User: A binder to FtsE, the cell division ATP-binding protein from Synergistota, faces a surface where greasy side chains lie among charged ones. How can it cover the former without stranding the latter away from water?

Target sequence: MEIQFSGVSKTFPPDINALENIYLNVDKGEFVYLIGETGSGKTTLMRCIFREVVPSRGHISVGGHALRKMGRFELALFRRDIGVVFQDFALLPNLTAFENVAFVLEVMGMPKKEIEGRVVDVLKTVGIWRRRALFPQQLSGGEQQRLAIARAVVNEPSLLLADEPTGNLDNHTADEIMQLLLDINAAGTTVIMATHNQYLVDSYRHRVVKLRRGRIVRDDREGGYESNVED

Starting minibinder: SRLERRARKIIEFVLEADTEGALTFAQTKLISLIVADLIGDGNLSEFIEEFIEEKREENPEGADKAQRLLDRVRELADQ

The two are predicted to dock like this:
């Protein structure tokens, strides 16, 4: 899924300038790190992509279509094509691992027979099939994140937005989650990962886009977390 | 209905949720359910509001949070 920001600014009342004059193109199938300090605009930028936040100025196109012009039915279909992974997992605590993933396909109206097959496949792919009958609170942080990823990709989205997906995990577990995200990207999914994890960015080199005070200050094709030039 | 049962589970989650990620997930899923309901009877939004009001006496702060989320979902779905 191709994404294009053209002169995007966002101001929140009373005077918070969350984004300022963003120009950014993400090609279909890219893996992009989005880095920057807390408050730099990473989450706001990601929320603009699925129109939870509407820009104050500028425009965004996704797959060649103006995001602003999408009606409610078109927007709902568009959002089905985006997977989102959160630092806090955002799992439904009163549903089992299997049920958390199945819920996504049920909302889409998929036949029950087809749902079962798809959920089995994705839970095996992320390596938590044996835990399928457990509730989220019975899973480790790493297992919860694998489950959240399975839920995010079970309907085979074109875009995966990962907001601090390893922020609650130790480095060993973070490596495992990173490998899973890279496998998803290698299969053709566009991935944008917001992170402050220098170890991962340096270990798994991809495009790096850095935000500072709502502005893009760095866009390197295969940079490390730190650049040769001071921010 | 199946949509009503799923909406109830999401609202119960919202009543106790205290993170932005959890609320964003709930918002996204409520939008999906409400759009799916528009193909059918189109009254899920009203069902959700009634369910929130049933919970208000025992959890007024949670009910206010859930209502604000529903209002936001209605706004986004009405685009």
């Amino acid at each position: 899924m191709e994404i294009q920001f053209s002169g995007v600014s966002k101001t929140f009342p009373p005077d918070i300038n969350a984004l300022e004059n963003i120009y950014l193109n993400v090609d279909k199938g890219e893996f992009v790190y989005l880095i920057g300090e807390t408050g730099s605009g990473k989450t706001t930028l990601m929320r603009c992509i699925f129109r939870e936040v509407v820009p104050s100025r500028g425009h965004i196109s996704v797959g060649g279509h103006a995001l602003r012009k999408m009606g409610r039915f078109e927007l709902a279909l568009f959002r089905r094509d985006i997977g989102v992974v959160f630092q806090d997992f955002a799992l439904l605590p009163n549903l089992t691992a299997f049920e958390n993933v199945a819920f996504v396909l049920e909302v889409m109206g998929m036949p029950k027979k087809e749902i079962e097959g798809r959920v089995v496949d994705v839970l095996k792919t992320v390596g938590i099939w044996r835990r399928r009958a457990l509730f989220p609170q019975q899973l480790s942080g790493g297992e919860q994140q694998r489950l959240a990823i399975a839920r995010a990709v079970v309907n085979e989205p074109s875009l995966l937005l990962a907001d601090e997906p390893t922020g609650n995990l130790d480095n060993h577990t973070a490596d495992e989650i990173m490998q899973l995200l890279l496998d998803i990207n290698a299969a053709g999914t566009t991935v944008i990962m917001a992170t402050h994890n220098q170890y991962l960015v340096d270990s798994y080199r991809h495009r790096v886009v850095k935000l500072r005070r709502g502005r893009i200050v760095r866009d390197d094709r295969e940079g490390g977390y730190e650049s040769n030039v001071e921010d | 209905s199946r949509l009503e049962r799923r909406a109830r589970k999401i609202i119960e989650f919202v009543l106790e949720a205290d993170t932005e990620g959890a609320l964003t997930f709930a918002q996204t899923k409520l939008i999906s359910l409400i759009v799916a309901d528009l193909i059918g009877d189109g009254n899920l939004s009203e069902f959700i509001e009634e369910f929130i009001e049933e919970k208000r006496e025992e959890n007024p702060e949670g009910a206010d949070k859930a209502q604000r989320l529903l209002d936001r979902v209605r706004e986004l779905a009405d685009q």

Model: We can compare each mutant with the parent sequence, meaning the best design so far. All structures and outcomes here are computed, not measured.

User: What does K9R do in the binder's first helix?

Model: It is expected to reduce affinity. K9 rests against target L95, whereas the mutant cannot be placed reliably. Arginine keeps the charge, so its broader tip may be the difficulty.

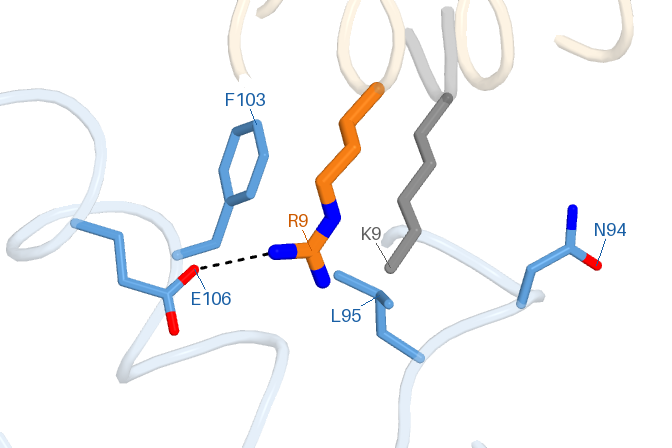
K9R near target L95, F103 and E106, with the old side chain gray, the new one orange and target residues blue. The close-ups each come from a single predicted structure, whose polar contacts are dashed; only those that persist from model to model count as bonds in the text.

User: And F25H, in helix 2?

Model: Lower affinity is expected. F25 nestles among target F86, A90, L92 and R151, and histidine yields no dependable binding arrangement. A smaller, more polar ring probably suits this largely hydrophobic pocket poorly.

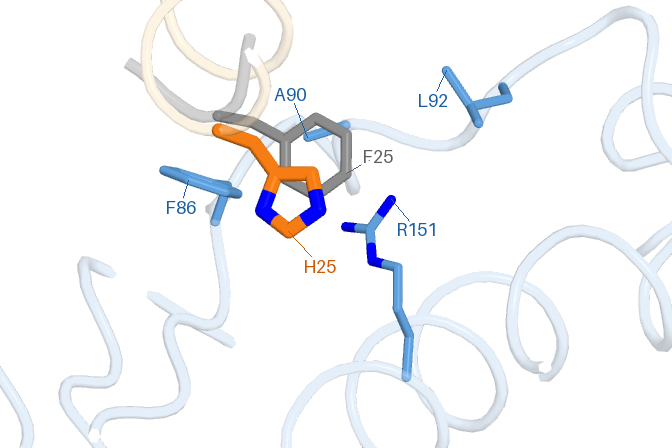
F25H among target F86, A90, L92 and R151.

User: What about R72K, in helix 4?

Model: This is also expected to reduce affinity. Binder R72 donates a hydrogen bond to the backbone of target E52. The shorter lysine may not reach, although the mutant's placement is too uncertain to tell.

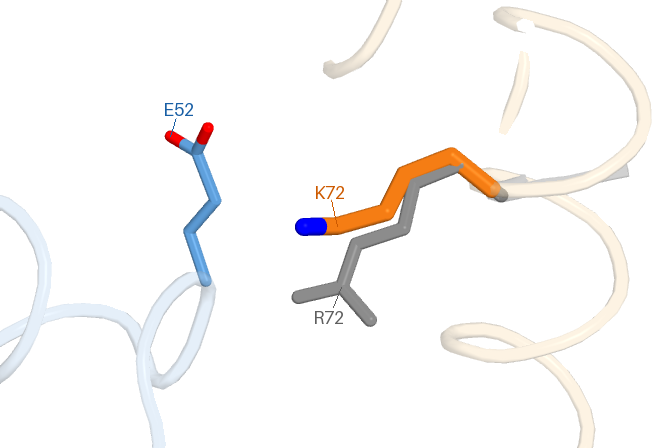
R72K beside target E52.

User: How does V35F fare?

Model: The prediction is reduced affinity. V35, in helix 2, lies against target F73 and A76. No trustworthy complex emerges with phenylalanine, which may be too bulky there.

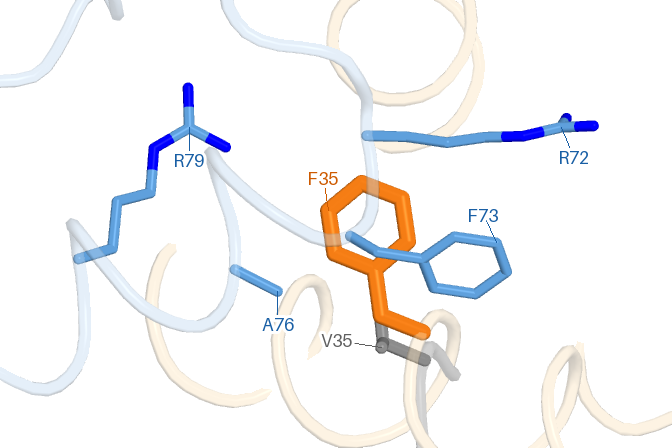
V35F near target R72, F73, A76 and R79.

User: What happens with A77L?

Model: It is expected to enhance affinity greatly, and the mutant becomes the parent sequence. In helix 4, alanine only grazes target R72, while leucine presses against it and adds a backbone hydrogen bond. The larger side chain plausibly settles onto arginine's hydrocarbon stem. Elsewhere, binder F13 gains target A90 and L91, and binder Q27 hydrogen-bonds to target R79, though binder L38 loses its packing.

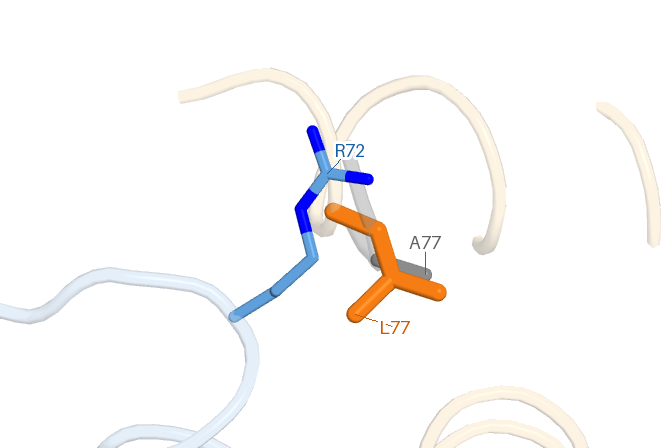
A77L beside target R72.

User: And G21K+Q27N+L33M, all in helix 2?

Model: Affinity is expected to fall sharply. In the parent sequence, G21 skims target F86, D88 and A90, Q27 meets target E52 and R79, and L33 touches target V107. The mutant has no reliable placement. Lysine might crowd the space glycine leaves, but no replacement can be blamed individually.

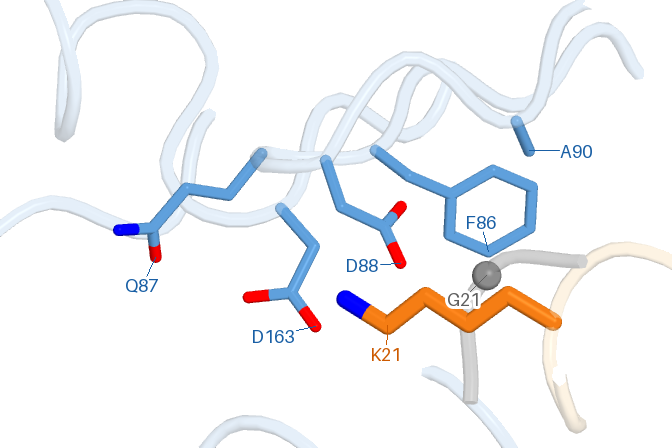
G21K near target F86, D88 and A90.

User: What does T28E do?

Model: Expected affinity is about the same, so threonine stays. Both side chains lean from helix 2 onto target R79, but glutamate loses the hydrogen bond and shows no salt bridge despite its opposite charge.

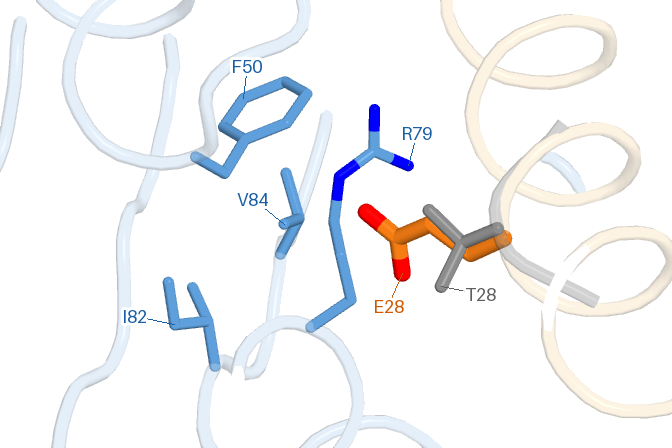
T28E near target F50 and R79.

User: And L38K, further along that helix?

Model: A large reduction in affinity is expected. L38 only brushes target R72, but lysine brings a positive charge close to it, and binder L77 loses its backbone hydrogen bond to that arginine. Repulsion is the likely cause.

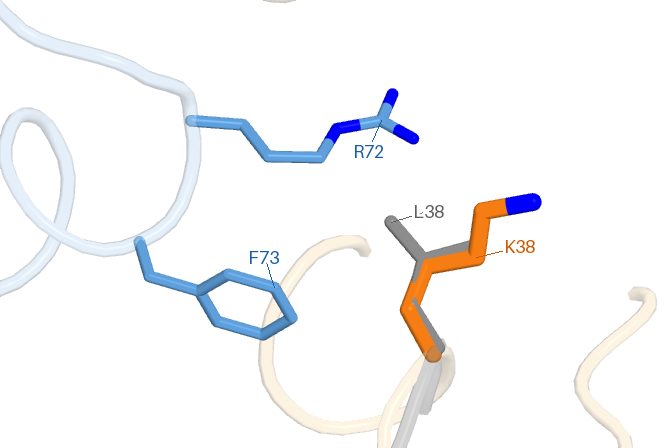
L38K near target R72 and F73.

User: What about Q79W, at the binder's C-terminus?

Model: It is expected to reduce affinity. Glutamine lightly touches target R51, V54 and M70, while tryptophan finds no lasting partner. Other contacts come and go without clearly explaining the result.

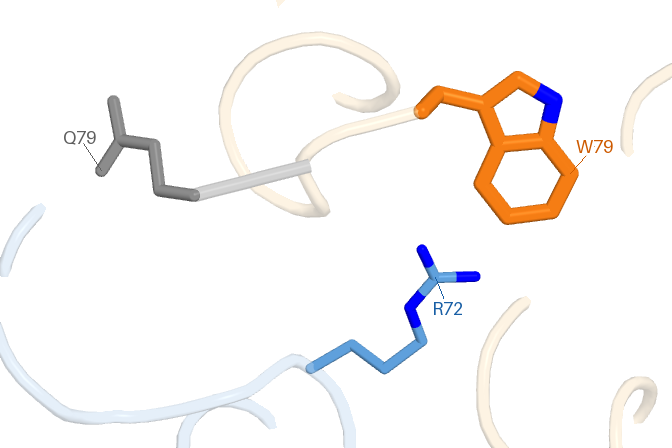
Q79W with target R72, the old binder laid onto the new pose.

User: How does I10F+Q27Y+K29F compare?

Model: Together they are expected to reduce affinity. F10, in helix 1, keeps target F103 and adds L92, and F29, in helix 2, covers target F103, V104 and V107, which lysine hardly engages. However, Y27 keeps target E52 but loses the hydrogen bond to target R79, as does binder T28. Those polar losses may outweigh the added packing.

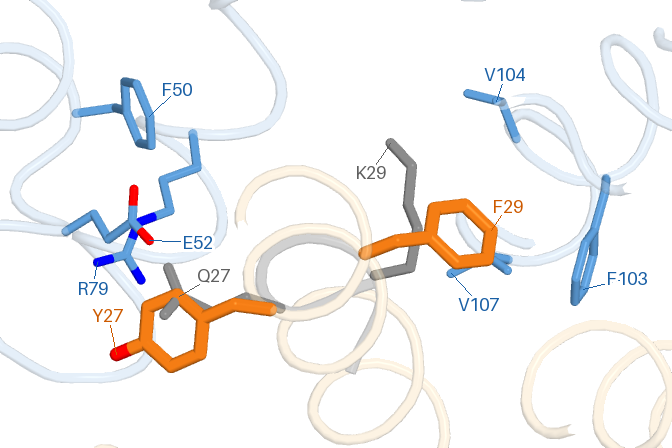
K29F and Q27Y with target E52, R79, F103, V104 and V107.

User: And K29M alone?

Model: Enhanced affinity is expected, and M29 joins the parent sequence. Methionine settles against target F103, V104 and V107, where lysine makes only glancing contact, and binder F25 also gains target V104. A flexible, uncharged chain probably covers this greasy patch without the cost of burying a charge.

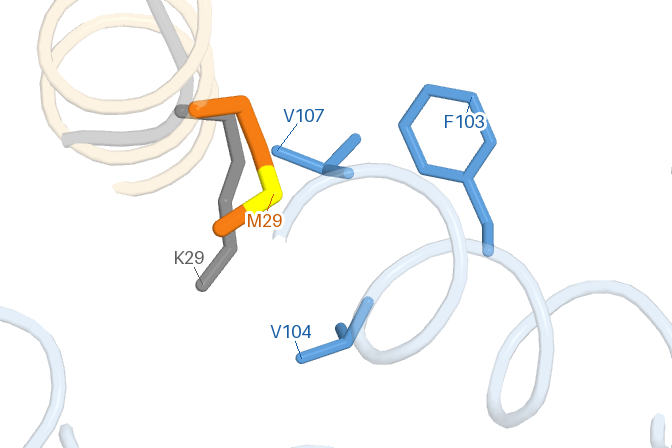
K29M beside target F103, V104 and V107.

User: What does R6T do in helix 1?

Model: It leaves expected affinity essentially unchanged and is not kept. R6 spans target F103, E106 and V107 and hydrogen-bonds to the E106 backbone. Threonine retains only F103, but binder R2 takes over the hydrogen bond, perhaps compensating.

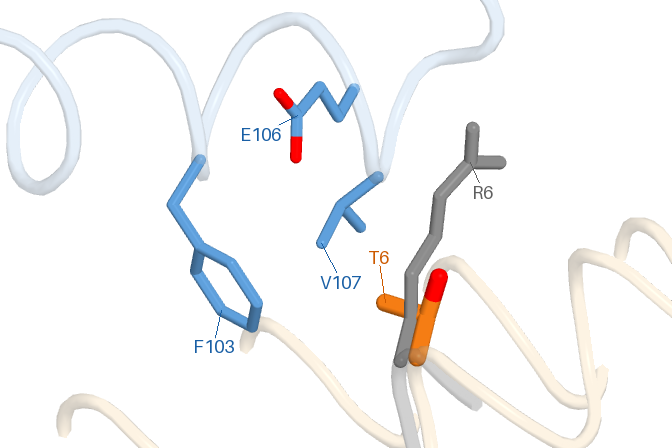
R6T near target F103, E106 and V107.

User: And R6L+S32I+K65R?

Model: This combination is expected to enhance affinity, and all three replacements are carried forward. L6 keeps arginine's packing partners, with binder R2 again supplying the hydrogen bond. In helix 2, I32 rests on target R80 and V107, which serine scarcely reaches. Position 65, in helix 4, has no stable target contact either way. Extra nonpolar coverage may explain the gain, but the individual contributions are unresolved.

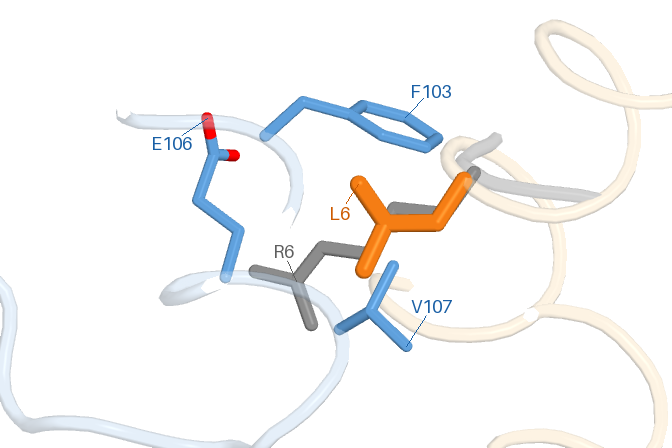
R6L near target F103, E106 and V107.

User: What about F13M+F25A+Q27A?

Model: Affinity is expected to drop. F13, in helix 1, spreads across target A90, L91, L92 and P93, whereas methionine holds only L92. A25 gives up target L92, F103 and V104 and hardly reaches R151, while A27 loses target E52 and R79. Any of these losses could contribute.

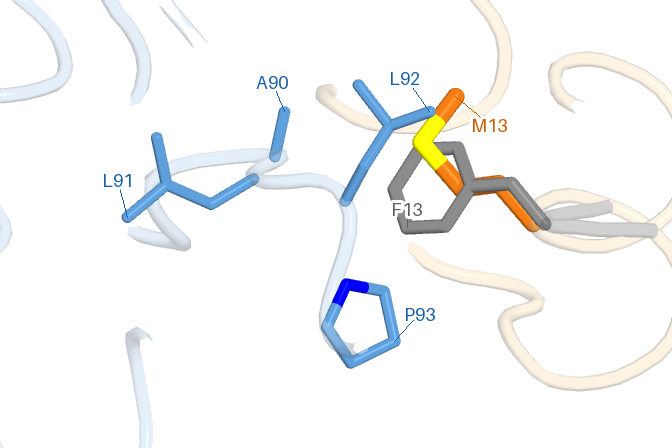
F13M beside target A90, L91, L92 and P93.

User: How does L6F fare?

Model: No appreciable change in affinity is expected, so leucine remains. Both contact target F103, E106 and V107, suggesting that the ring adds little here.

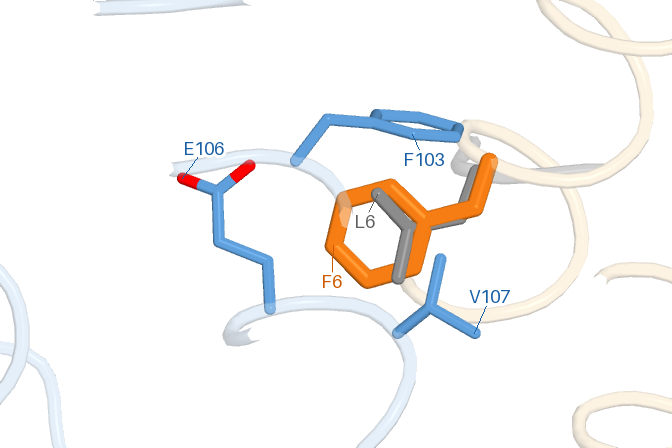
L6F near target F103, E106 and V107.

User: And I31K, in helix 2?

Model: That is expected to reduce affinity. Isoleucine sits on target L75 and A76, whereas lysine leaves them and just grazes target R51. Binder Q27 also loses its hydrogen bond to target R79. A positive charge seems ill suited to a nonpolar spot flanked by arginines.

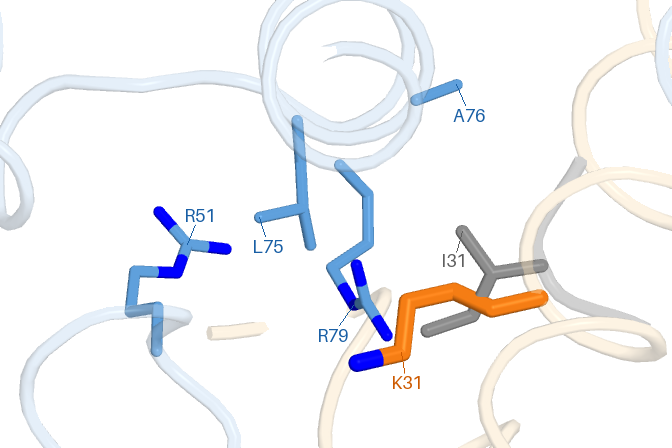
I31K among target R51, L75, A76 and R79.

User: What does Q27K do?

Model: Expected affinity holds roughly steady, and glutamine is retained. Lysine still lies against target E52, trading the hydrogen bond to target R79 for a salt bridge with E52. The two interactions may be of similar value.

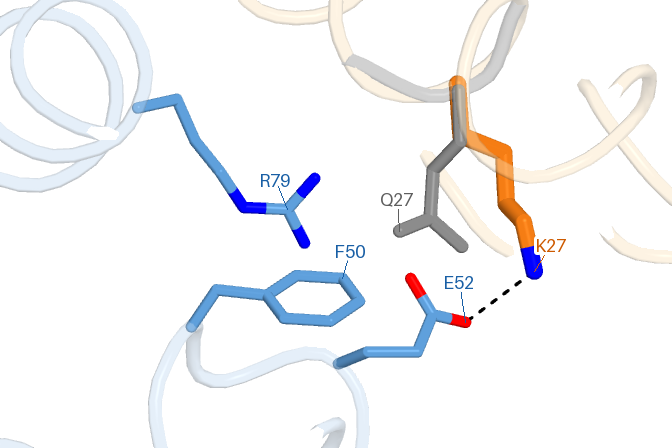
Q27K near target F50, E52 and R79.

User: Which design ranks highest overall?

Model: The one carrying R6L+K29M+S32I+K65R+A77L. Its interface is confidently modelled, and its expected affinity is far above that of the start.

Final sequence: SRLERLARKIIEFVLEADTEGALTFAQTMLIILIVADLIGDGNLSEFIEEFIEEKREENPEGADRAQRLLDRVRELLDQ

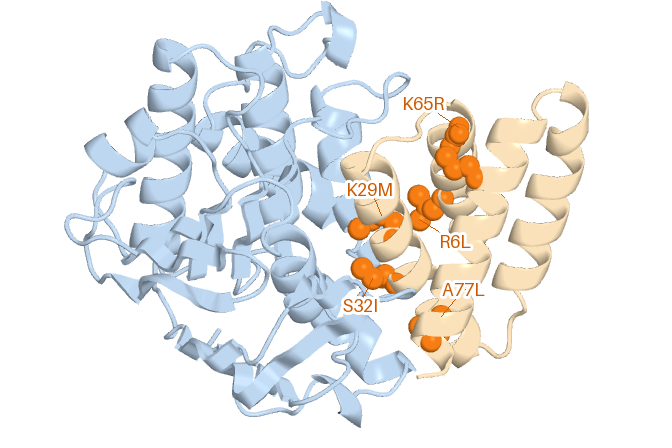
The whole final complex, with the target pale blue, the binder pale orange and side chains that differ from the start as orange spheres.

User: So what does this target want from a binder?

Model: The predictions favor a hydrophobic face built on helices 1 and 2. Phenylalanines at binder positions 13 and 25 cover the region around target L92, with F25 better supported because it is also replaced alone. Methionine at 29, alongside I32, suits the patch around target F103 and V107. Aliphatic I31 and compact V35 fit around target A76, and leucine at 77 engages target R72.

Polar partners complete the modelled interface: binder T19 with target D88, binder E20 with target R47, binder Q27 and T28 with target R79, and binder R72 with the backbone of target E52. Binder positions 6, 27 and 28 tolerate some variation. The predictions disfavor lysine at 31 or 38, histidine at 25, large rings at 35 or 79, and even the charge-preserving replacements K9R and R72K.